The target is YLS8, a eukaryotic thioredoxin-like protein, and its designed partner is an 89-residue helical minibinder.

Target sequence: MSYLLPHLHSGWAVDQAILAEEERAVVIRFGHDWDETCMQMDEVLASVAETIKNFAVIYLVDISEVPDFNTMYELYDPCTIMFFFRNKHIMIDLGTGNNNKINWALKDKQEFIDIVETVYRGARKGRGLVVSPKDYSTKYRY

Starting binder: PPFTLRALEEVRPRSFDYLDENYPEEEADRLVEEFRRRYREVSGEIEEALESGEGEGADAEEINRKLEEMVREGRPAEELFEYILRELR

The two are predicted to dock like this:
């Protein structure tokens, strides 16, 4: 499914993609197309890309090809989803204790759409931190 | 997605913008959830209609053309939901 989504191949391309969007959230998946967690996440991302296109755009980034952000964003997980709006990183409280990113594969399309809508609505009001509509704190207790 | 879902996706961000501009946050959140519920209802009705053999044809093209017109006119999402449900029944 990763082949259905646009890839960014340099740190410059990532910066330009984030800068280019005045009215849409930018969703970036950092990882590898061959990683199992990324493959699960990319299936969901590809399936919702058309649904959310009027308020969000999705890009894929290979963290070996584009290592520019690895230390800055602590991209040490196999799969990382981050949100940007008007050239700003938008944090999201998921109940996990890590507000900077989603570092697991969400399996439910509607849950992901709801998250992106929440980011869009909050960021558009000028917020740098939003609260997820669903609490994911129990995801890491098992 | 089916042609009727495209019209709904076009109005989605402006509907949220309107709700956020005109209602207190708690009420806007509730109305966004209502939008989500109505969207799922309409999606389900469209899928059922397609499975029952509702074909592509003049009626489907006319419905899509009307929906595109409603979007261009700035009609609220609730009018699109009601139009779609009426035409599918």
């Amino acid at each position: 499914m990763s082949y259905l989504l646009p890839h960014l191949h340099s740190g410059w391309a990532v910066d330009q993609a984030i800068l280019a969007e005045e009215e849409r959230a930018v969703v970036i998946r950092f990882g590898h197309d061959w990683d199992e967690t990324c493959m699960q996440m990319d299936e969901v991302l590809a399936s919702v890309a058309e649904t959310i296109k009027n308020f969000a755009v999705i890009y894929l980034v290979d963290i070996s090809e584009v290592p520019d952000f690895n230390t800055m964003y602590e991209l040490y997980d196999p799969c990382t989803i981050m949100f940007f709006f008007r050239n700003k990183h938008i944090m999201i409280d998921l109940g996990t204790g890590n507000n900077n990113k989603i570092n697991w594969a969400l399996k439910d399309k509607q849950e992901f759409i709801d998250i992106v809508e929440t980011v869009y609505r909050g960021a558009r009001k000028g917020r740098g931190l939003v609260v997820s509509p669903k609490d994911y704190s129990t995801k890491y207790r098992y | 997605p089916p042609f009727t879902l495209r019209a709904l996706e076009e109005v989605r961000p402006r509907s949220f913008d309107y709700l956020d501009e005109n209602y207190p946050e708690e009420e806007a959140d509730r109305l966004v959830e209502e939008f989500r519920r109505r969207y799922r209802e309409v999606s389900g009705e469209i899928e059922e209609a397609l499975e029952s053999g509702e074909g592509e044809g003049a009626d489907a093209e006319e419905i899509n053309r009307k929906l595109e017109e409603m979007v261009r006119e700035g009609r609220p999402a609730e009018e699109l939901f009601e139009y779609i449900l009426r035409e599918l029944r």

The site lies mainly along a target helix that runs from acidic residues (Asp114, Glu117) to basic ones (Arg121, Arg124, Lys125), with Arg127 in the following loop. Nearby, target Glu50, Thr51, Asn54, Phe55 and Tyr120 offer a mixed polar and aromatic surface. The binder faces this site with its first two helices.

Each trial edits the best design so far, called the reference, and is compared with it. All structures, and all gains, losses or unchanged results, are computed estimates rather than measurements.

## Trial 1

Binder Glu9, which touches target Thr51 and makes a backbone hydrogen bond with Asn54, goes to Arg. Binder Val32, resting on target Arg121, goes to Ile. The pair is expected to hurt. No reliable bound arrangement emerges, and neither edit can be singled out.

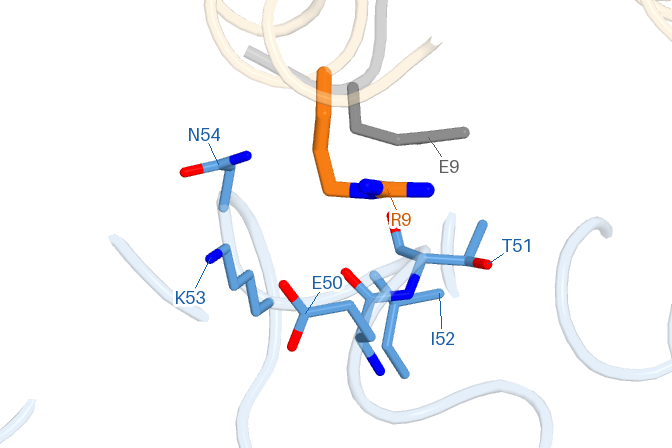
Glu9 to Arg, overlaid on the reference near target Thr51 and Asn54, with the old side chain gray, the new one orange and target residues blue. Each close-up shows one of several predicted models, with close polar atoms joined by dashes; the discussion ignores those that don't recur across predictions.

## Trial 2

The binder edits are Glu9 to Ala, Glu25 to Leu and Arg36 to Tyr. On the target, Glu9 meets Thr51 and Asn54, Glu25 pairs with Arg127, and Arg36 with Asp114 and Glu117. The predicted loss is large, and the binder's placement becomes uncertain. Removing charge pairs at both ends of the target helix is a likely cause.

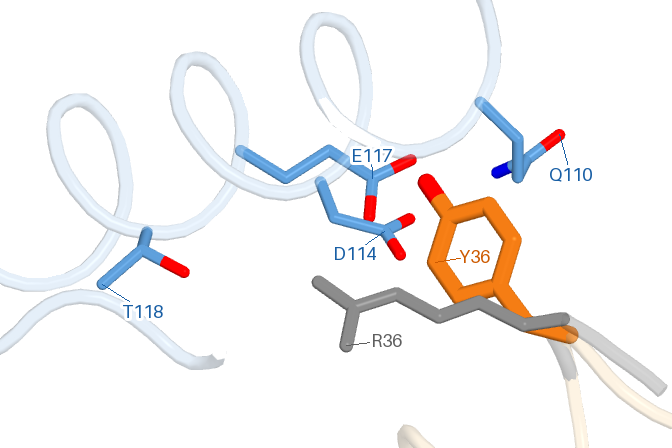
Arg36 to Tyr, overlaid on the reference near target Asp114 and Glu117.

## Trial 3

Binder Glu25 to Tyr replaces the salt-bridge partner of target Arg127. The calculation disfavors it. The new contacts are unclear, but a neutral ring apparently cannot substitute for a carboxylate beside this basic loop.

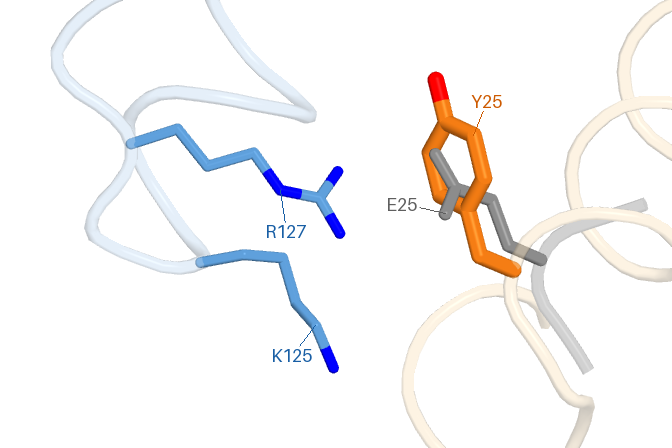
Glu25 to Tyr beside target Lys125 and Arg127.

## Trial 4

Binder Arg12 to Asn changes a helix 1 residue that lies against target Phe55 and forms a salt bridge with Glu117. This is predicted to destabilize the complex greatly. The model gives no dependable geometry, though short, neutral Asn probably lacks the reach and charge needed here.

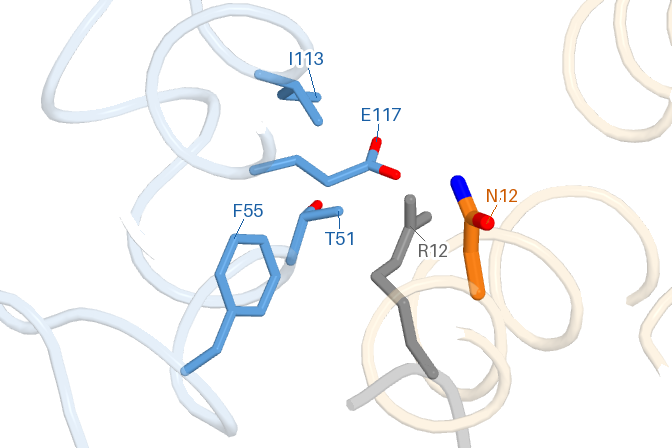
Arg12 to Asn near target Phe55 and Glu117.

## Trial 5

Binder Asp20 to Ile accompanies Arg36 to Tyr. Asp20 pairs with target Arg121 and Lys125, and Arg36 with target Asp114 and Glu117. Together the edits are expected to hurt badly. The binding mode is unresolved, plausibly because neither replacement can form a salt bridge.

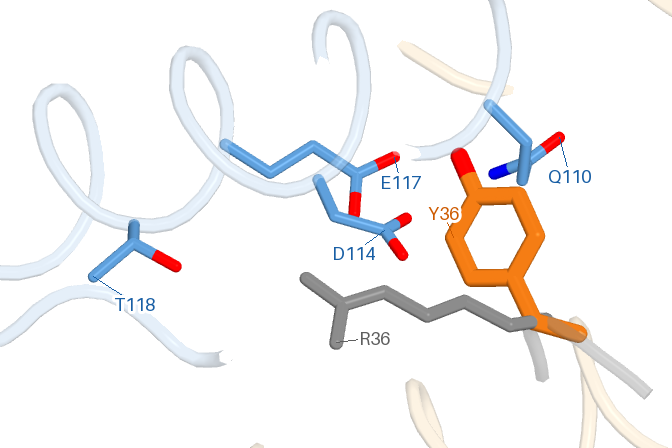
Arg36 to Tyr, superimposed on the reference beside target Asp114, Glu117 and Thr118.

## Trial 6

Binder helix 1 takes Glu10 to Asp, Pro13 to Tyr and Asp17 to Asn. Glu10 grazes target Asn54, while Pro13 sits on target Asn54, Phe55 and Tyr120. Asp17 hydrogen-bonds to target Tyr120 and pairs with Arg124. The result is a predicted gain, and this design becomes the reference.

Asp10 now hydrogen-bonds to target Asn54, and Tyr13 covers the patch that proline did. Asn17 keeps the hydrogen bond, while binder Glu21 takes over the salt bridge to target Arg124. Target Phe55 touches binder Phe16 instead of Arg12. Tyr may offer more surface to the aromatic patch and relieve proline's strain on the helix, but the credit belongs to the set.

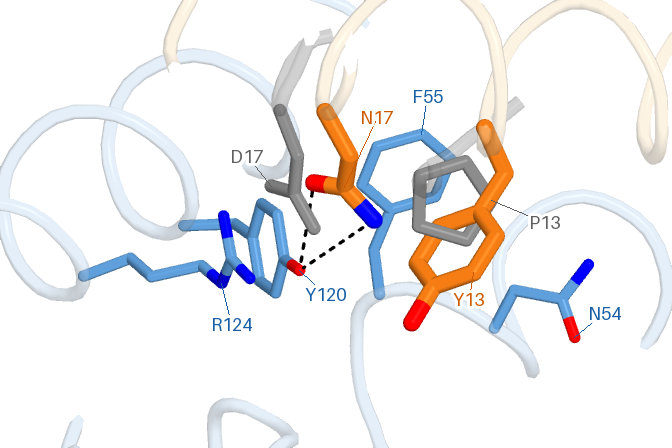
Pro13 to Tyr and Asp17 to Asn with target Asn54, Phe55, Tyr120 and Arg124.

## Trial 7

Binder Tyr13, on target Asn54, Phe55 and Tyr120, goes to Glu. Binder Arg36, paired with target Asp114 and Glu117, goes to Asn. The combination is strongly disfavored by the calculation and cannot be placed reliably. Lost aromatic packing and lost charge pairing could both contribute.

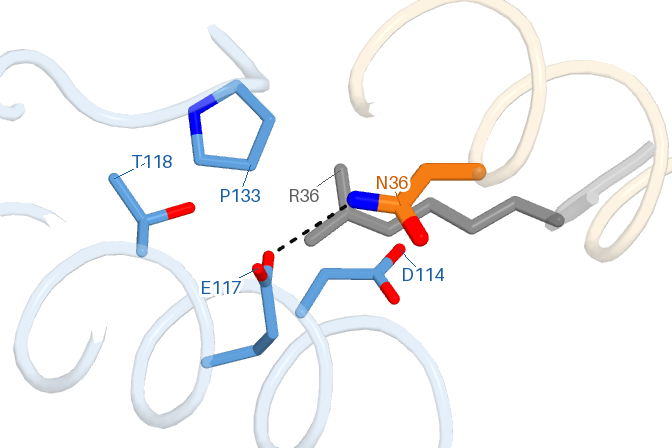
Arg36 to Asn near target Asp114 and Glu117.

## Trial 8

Binder Arg40 to Glu reverses the charge of a helix 2 residue paired with target Asp114. A large predicted loss follows. Although the new geometry is uncertain, the edit probably turns attraction into repulsion at the site's acidic end.

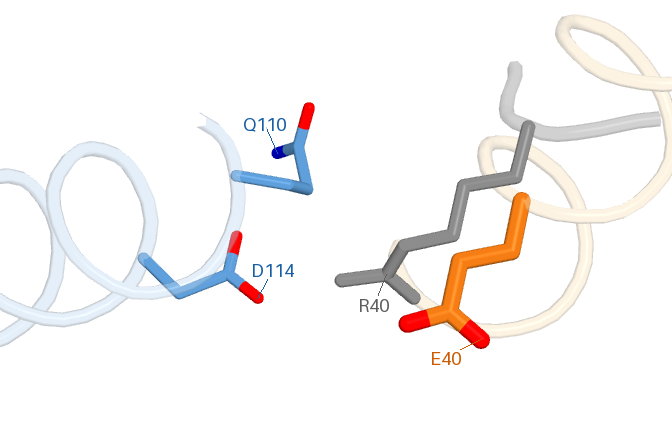
Arg40 to Glu beside target Gln110 and Asp114.

## Trial 9

Binder Ala28, just brushing target Arg121, goes to Trp, and binder Arg36, the partner of target Asp114 and Glu117, goes to Lys. This is expected to hurt considerably, with no trustworthy contacts to inspect. Lys keeps the charge, so arginine's broad hydrogen-bonding tip may matter, or the bulky Trp may crowd the interface.

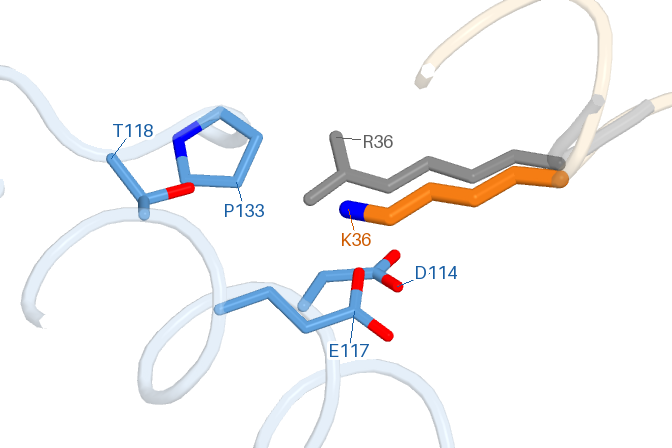
Arg36 to Lys, overlaid on the reference near target Asp114 and Glu117.

## Trial 10

The binder receives Tyr13 to Arg and Asp20 to Ser. Tyr13 covers target Asn54, Phe55 and Tyr120, and Asp20 bridges target Arg121 and Lys125. The calculation strongly disfavors the variant and leaves its position unsettled. Adding a positive charge while removing a negative one probably suits this basic neighborhood poorly.

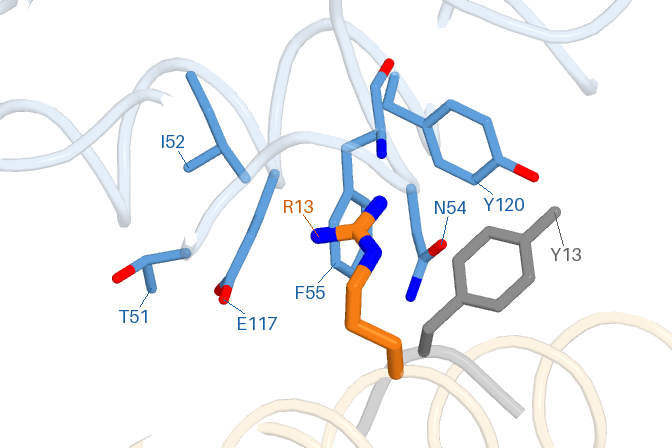
Tyr13 to Arg, superimposed on the reference by target Asn54, Phe55 and Tyr120.

## Trial 11

Binder helix 2 takes Val32 to Glu, Arg36 to Leu and Arg40 to Tyr. Val32 touches target Arg121, both arginines pair with target Asp114, and Arg36 also reaches target Glu117. The predicted loss is large. No clear arrangement remains, and any attraction from Glu32 presumably fails to offset the missing arginines.

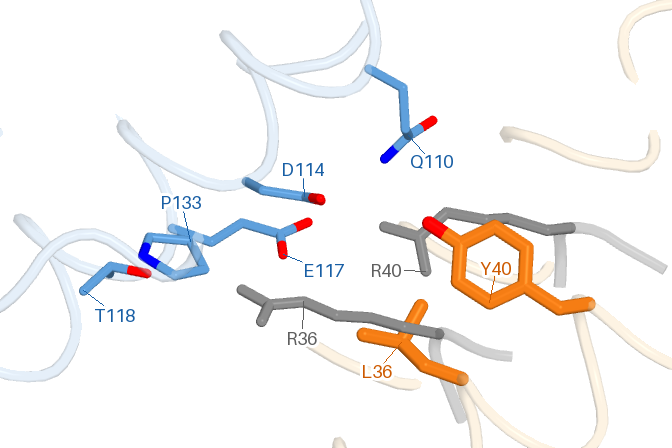
Arg36 to Leu and Arg40 to Tyr, overlaid on the reference near target Gln110, Asp114 and Glu117.

## Trial 12

The binder edits are Arg12 to Lys, Asp20 to Gln and Glu25 to Ser. Their old salt-bridge partners on the target are Glu117 for Arg12, Arg121 and Lys125 for Asp20, and Lys125 and Arg127 for Glu25. The set is predicted to destabilize the complex severely, leaving its structure in doubt. Neutralizing the acids may explain this, though the shorter Lys could also contribute.

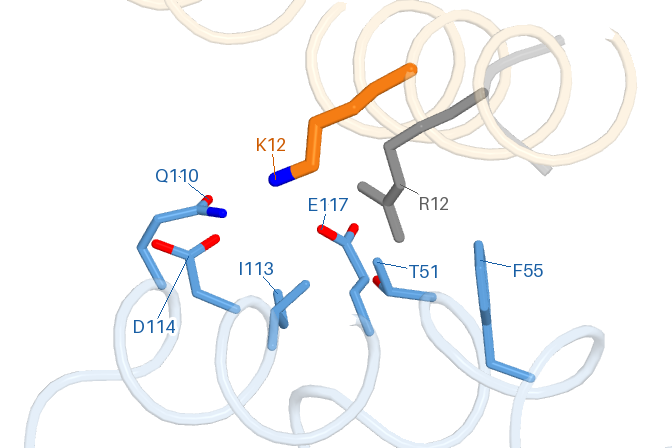
Arg12 to Lys, overlaid on the reference beside target Asp114 and Glu117.

## Trial 13

Binder Tyr13 and Val32 each go to Ala, and Glu79 goes to Asp. Tyr13 rests on target Asn54, Phe55 and Tyr120, Val32 on target Arg121, and Glu79, in helix 4, has no lasting target partner. These edits are expected to hurt greatly. The fit is uncertain, but small alanines probably leave gaps in the packing.

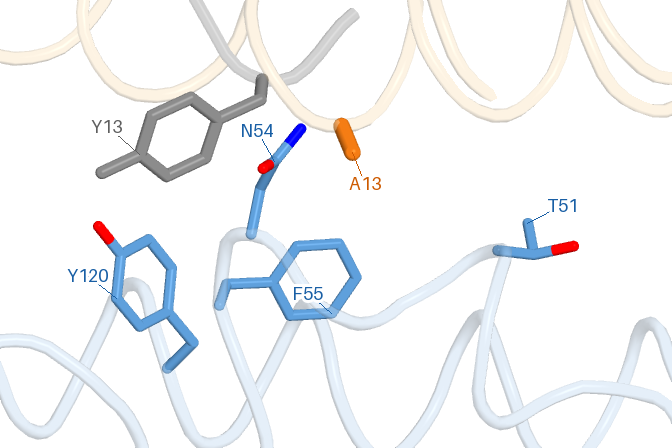
Tyr13 to Ala near target Asn54, Phe55 and Tyr120.

## Trial 14

Binder Arg6, which lies against target Glu50 and pairs with its charge, goes to Leu. Binder Glu9, touching target Thr51, goes to Tyr. The pair is predicted to stabilize the complex, and both edits enter the reference.

Leu6 still touches target Glu50. Tyr9 keeps target Thr51, reaches Ile113 and hydrogen-bonds to Gln110. Elsewhere, binder Phe16 leaves target Phe55, binder Asn17 loses its bond to target Tyr120, and binder Arg36 sits near the like-charged target Arg121. The tyrosine's ring and hydroxyl may outweigh these costs, although its effect is not separated from that of Leu6.

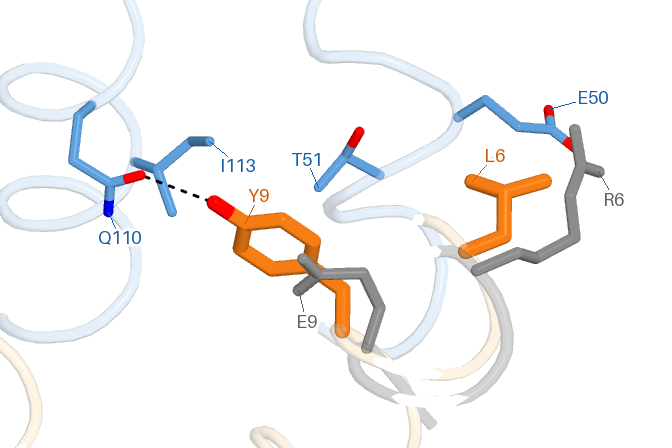
Glu9 to Tyr and Arg6 to Leu with target Glu50, Thr51, Gln110 and Ile113.

## Trial 15

The binder takes Asp10 to Glu, Asn17 to Asp and Val32 to Ala. Asp10 and Asn17 hydrogen-bond to target Asn54 and Arg124 respectively, and Val32 rests on target Arg121. The outcome is a large predicted loss.

Glu10 holds no steady contact, and Ala32 hardly reaches target Arg121. Asp17 gains a salt bridge to target Arg124, and binder Phe16 meets target Arg121, but these apparently cannot repay the lost hydrogen bonding and packing.

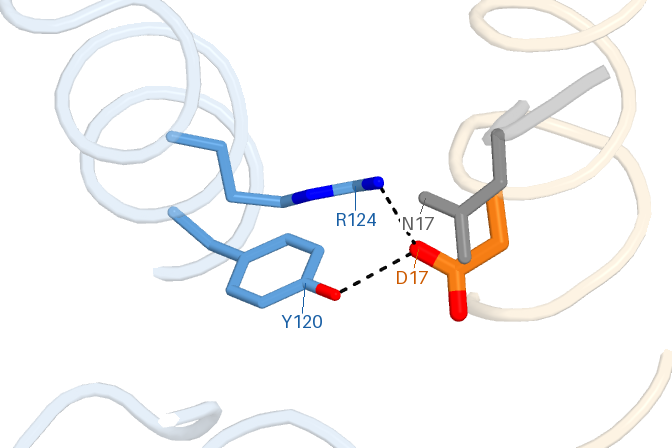
Asn17 to Asp beside target Tyr120 and Arg124.

## Trial 16

Binder Phe16 to Gln replaces a ring lying against target Glu117. The calculation strongly disfavors this edit and finds no convincing placement. The ring probably supplies a broad nonpolar surface that flexible, polar Gln cannot, since even charged target residues have carbon atoms to pack against.

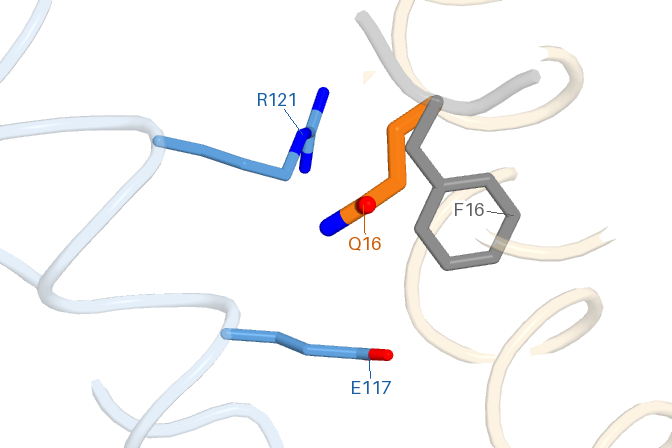
Phe16 to Gln, superimposed on the reference near target Glu117 and Arg121.

## Trial 17

Binder Arg12, now paired with target Asp114 and Glu117, goes to Tyr. This is expected to hurt substantially, and the new contacts cannot be assigned. Both small Asn and large Tyr fare poorly here, suggesting that bulk cannot replace the positive charge.

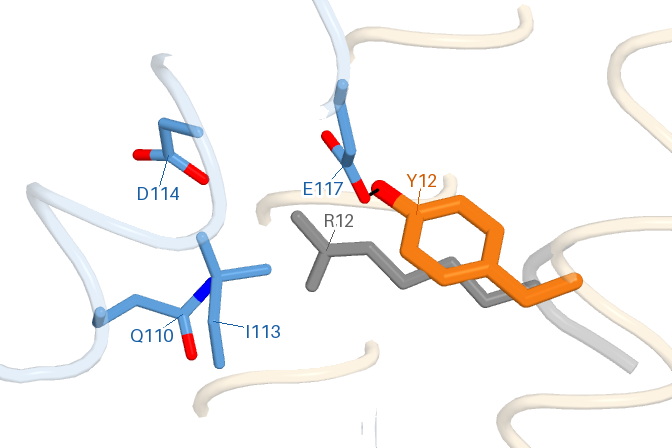
Arg12 to Tyr near target Ile113, Asp114 and Glu117.

## Trial 18

The binder edits are Tyr9 to Gln, Tyr13 to Ala and Glu25 to Pro. On the target, Tyr9 meets Thr51, Gln110 and Ile113; Tyr13 meets Asn54, Phe55 and Tyr120; and Glu25 pairs with Lys125 and Arg127. A large loss is predicted, with no well-defined complex. Removing the rings and the acid likely costs contacts, and proline may also disturb helix 2.

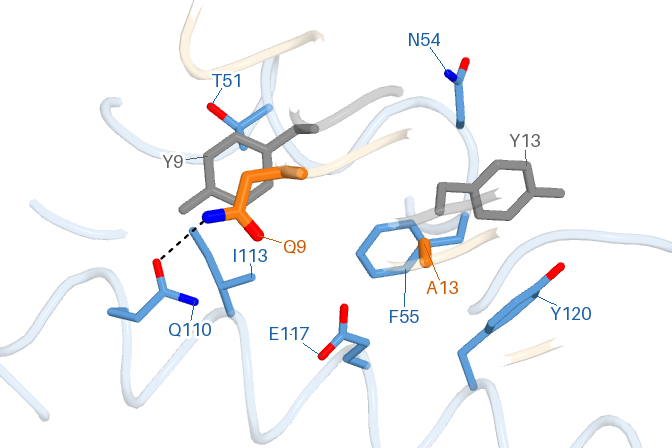
Tyr9 to Gln and Tyr13 to Ala near target Thr51, Phe55, Ile113 and Tyr120.

## Trial 19

Binder Glu33 to Ala shortens a side chain that only skims target Pro133. The edit is expected to help and joins the reference. Ala33 makes no persistent target contact, so contacts do not explain the gain. Alanine's preference for helices is one possible reason.

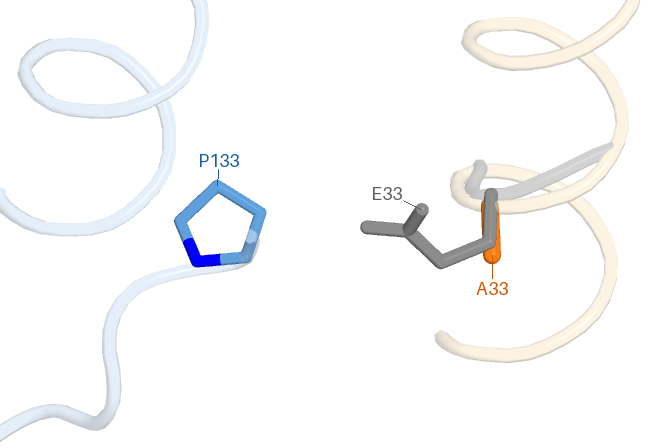
Glu33 to Ala near target Pro133.

## What the predictions favor

The best design overall comes from trial 19 and is strongly favored by the calculation over the start. It carries Arg6 to Leu, Glu9 to Tyr, Glu10 to Asp, Pro13 to Tyr, Asp17 to Asn and Glu33 to Ala.

Final binder: PPFTLLALYDVRYRSFNYLDENYPEEEADRLVAEFRRRYREVSGEIEEALESGEGEGADAEEINRKLEEMVREGRPAEELFEYILRELR

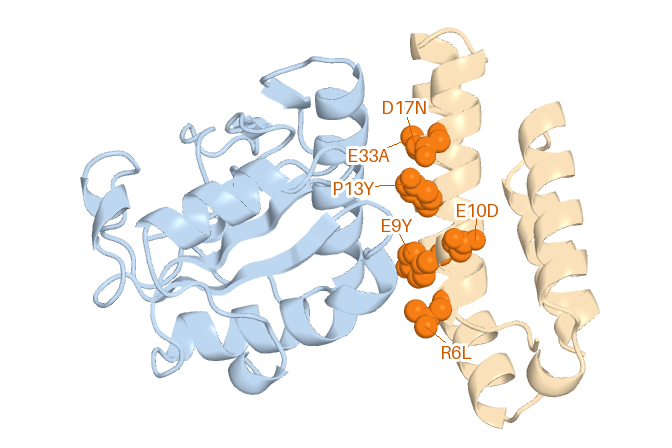
The whole final complex, with the target pale blue, the binder pale orange and side chains that differ from the start as orange spheres.

The predictions favor a binder whose charges complement the target helix. Binder arginines at 12, 36 and 40 face the target's acidic Asp108, Asp114 and Glu117. Binder acids at 20, 21, 25 and 29 face its basic Arg121, Arg124, Lys125 and Arg127. Single edits support positions 12, 25 and 40, while the others rest on combined edits or modelled contacts.

They also favor aromatic packing along binder helix 1: Tyr9 on target Thr51 and Ile113, Tyr13 on target Phe55 and Tyr120, and Phe16 on target Glu117. Binder Leu6 and Val32 add nonpolar contact, and the short, polar Asp10 and Asn17 add hydrogen bonds. A peripheral salt bridge, like that of binder Arg6, can be given up. The changes to avoid, by these predictions, are neutralizing or reversing the binder's main paired charges and trading its interface rings for small or polar side chains.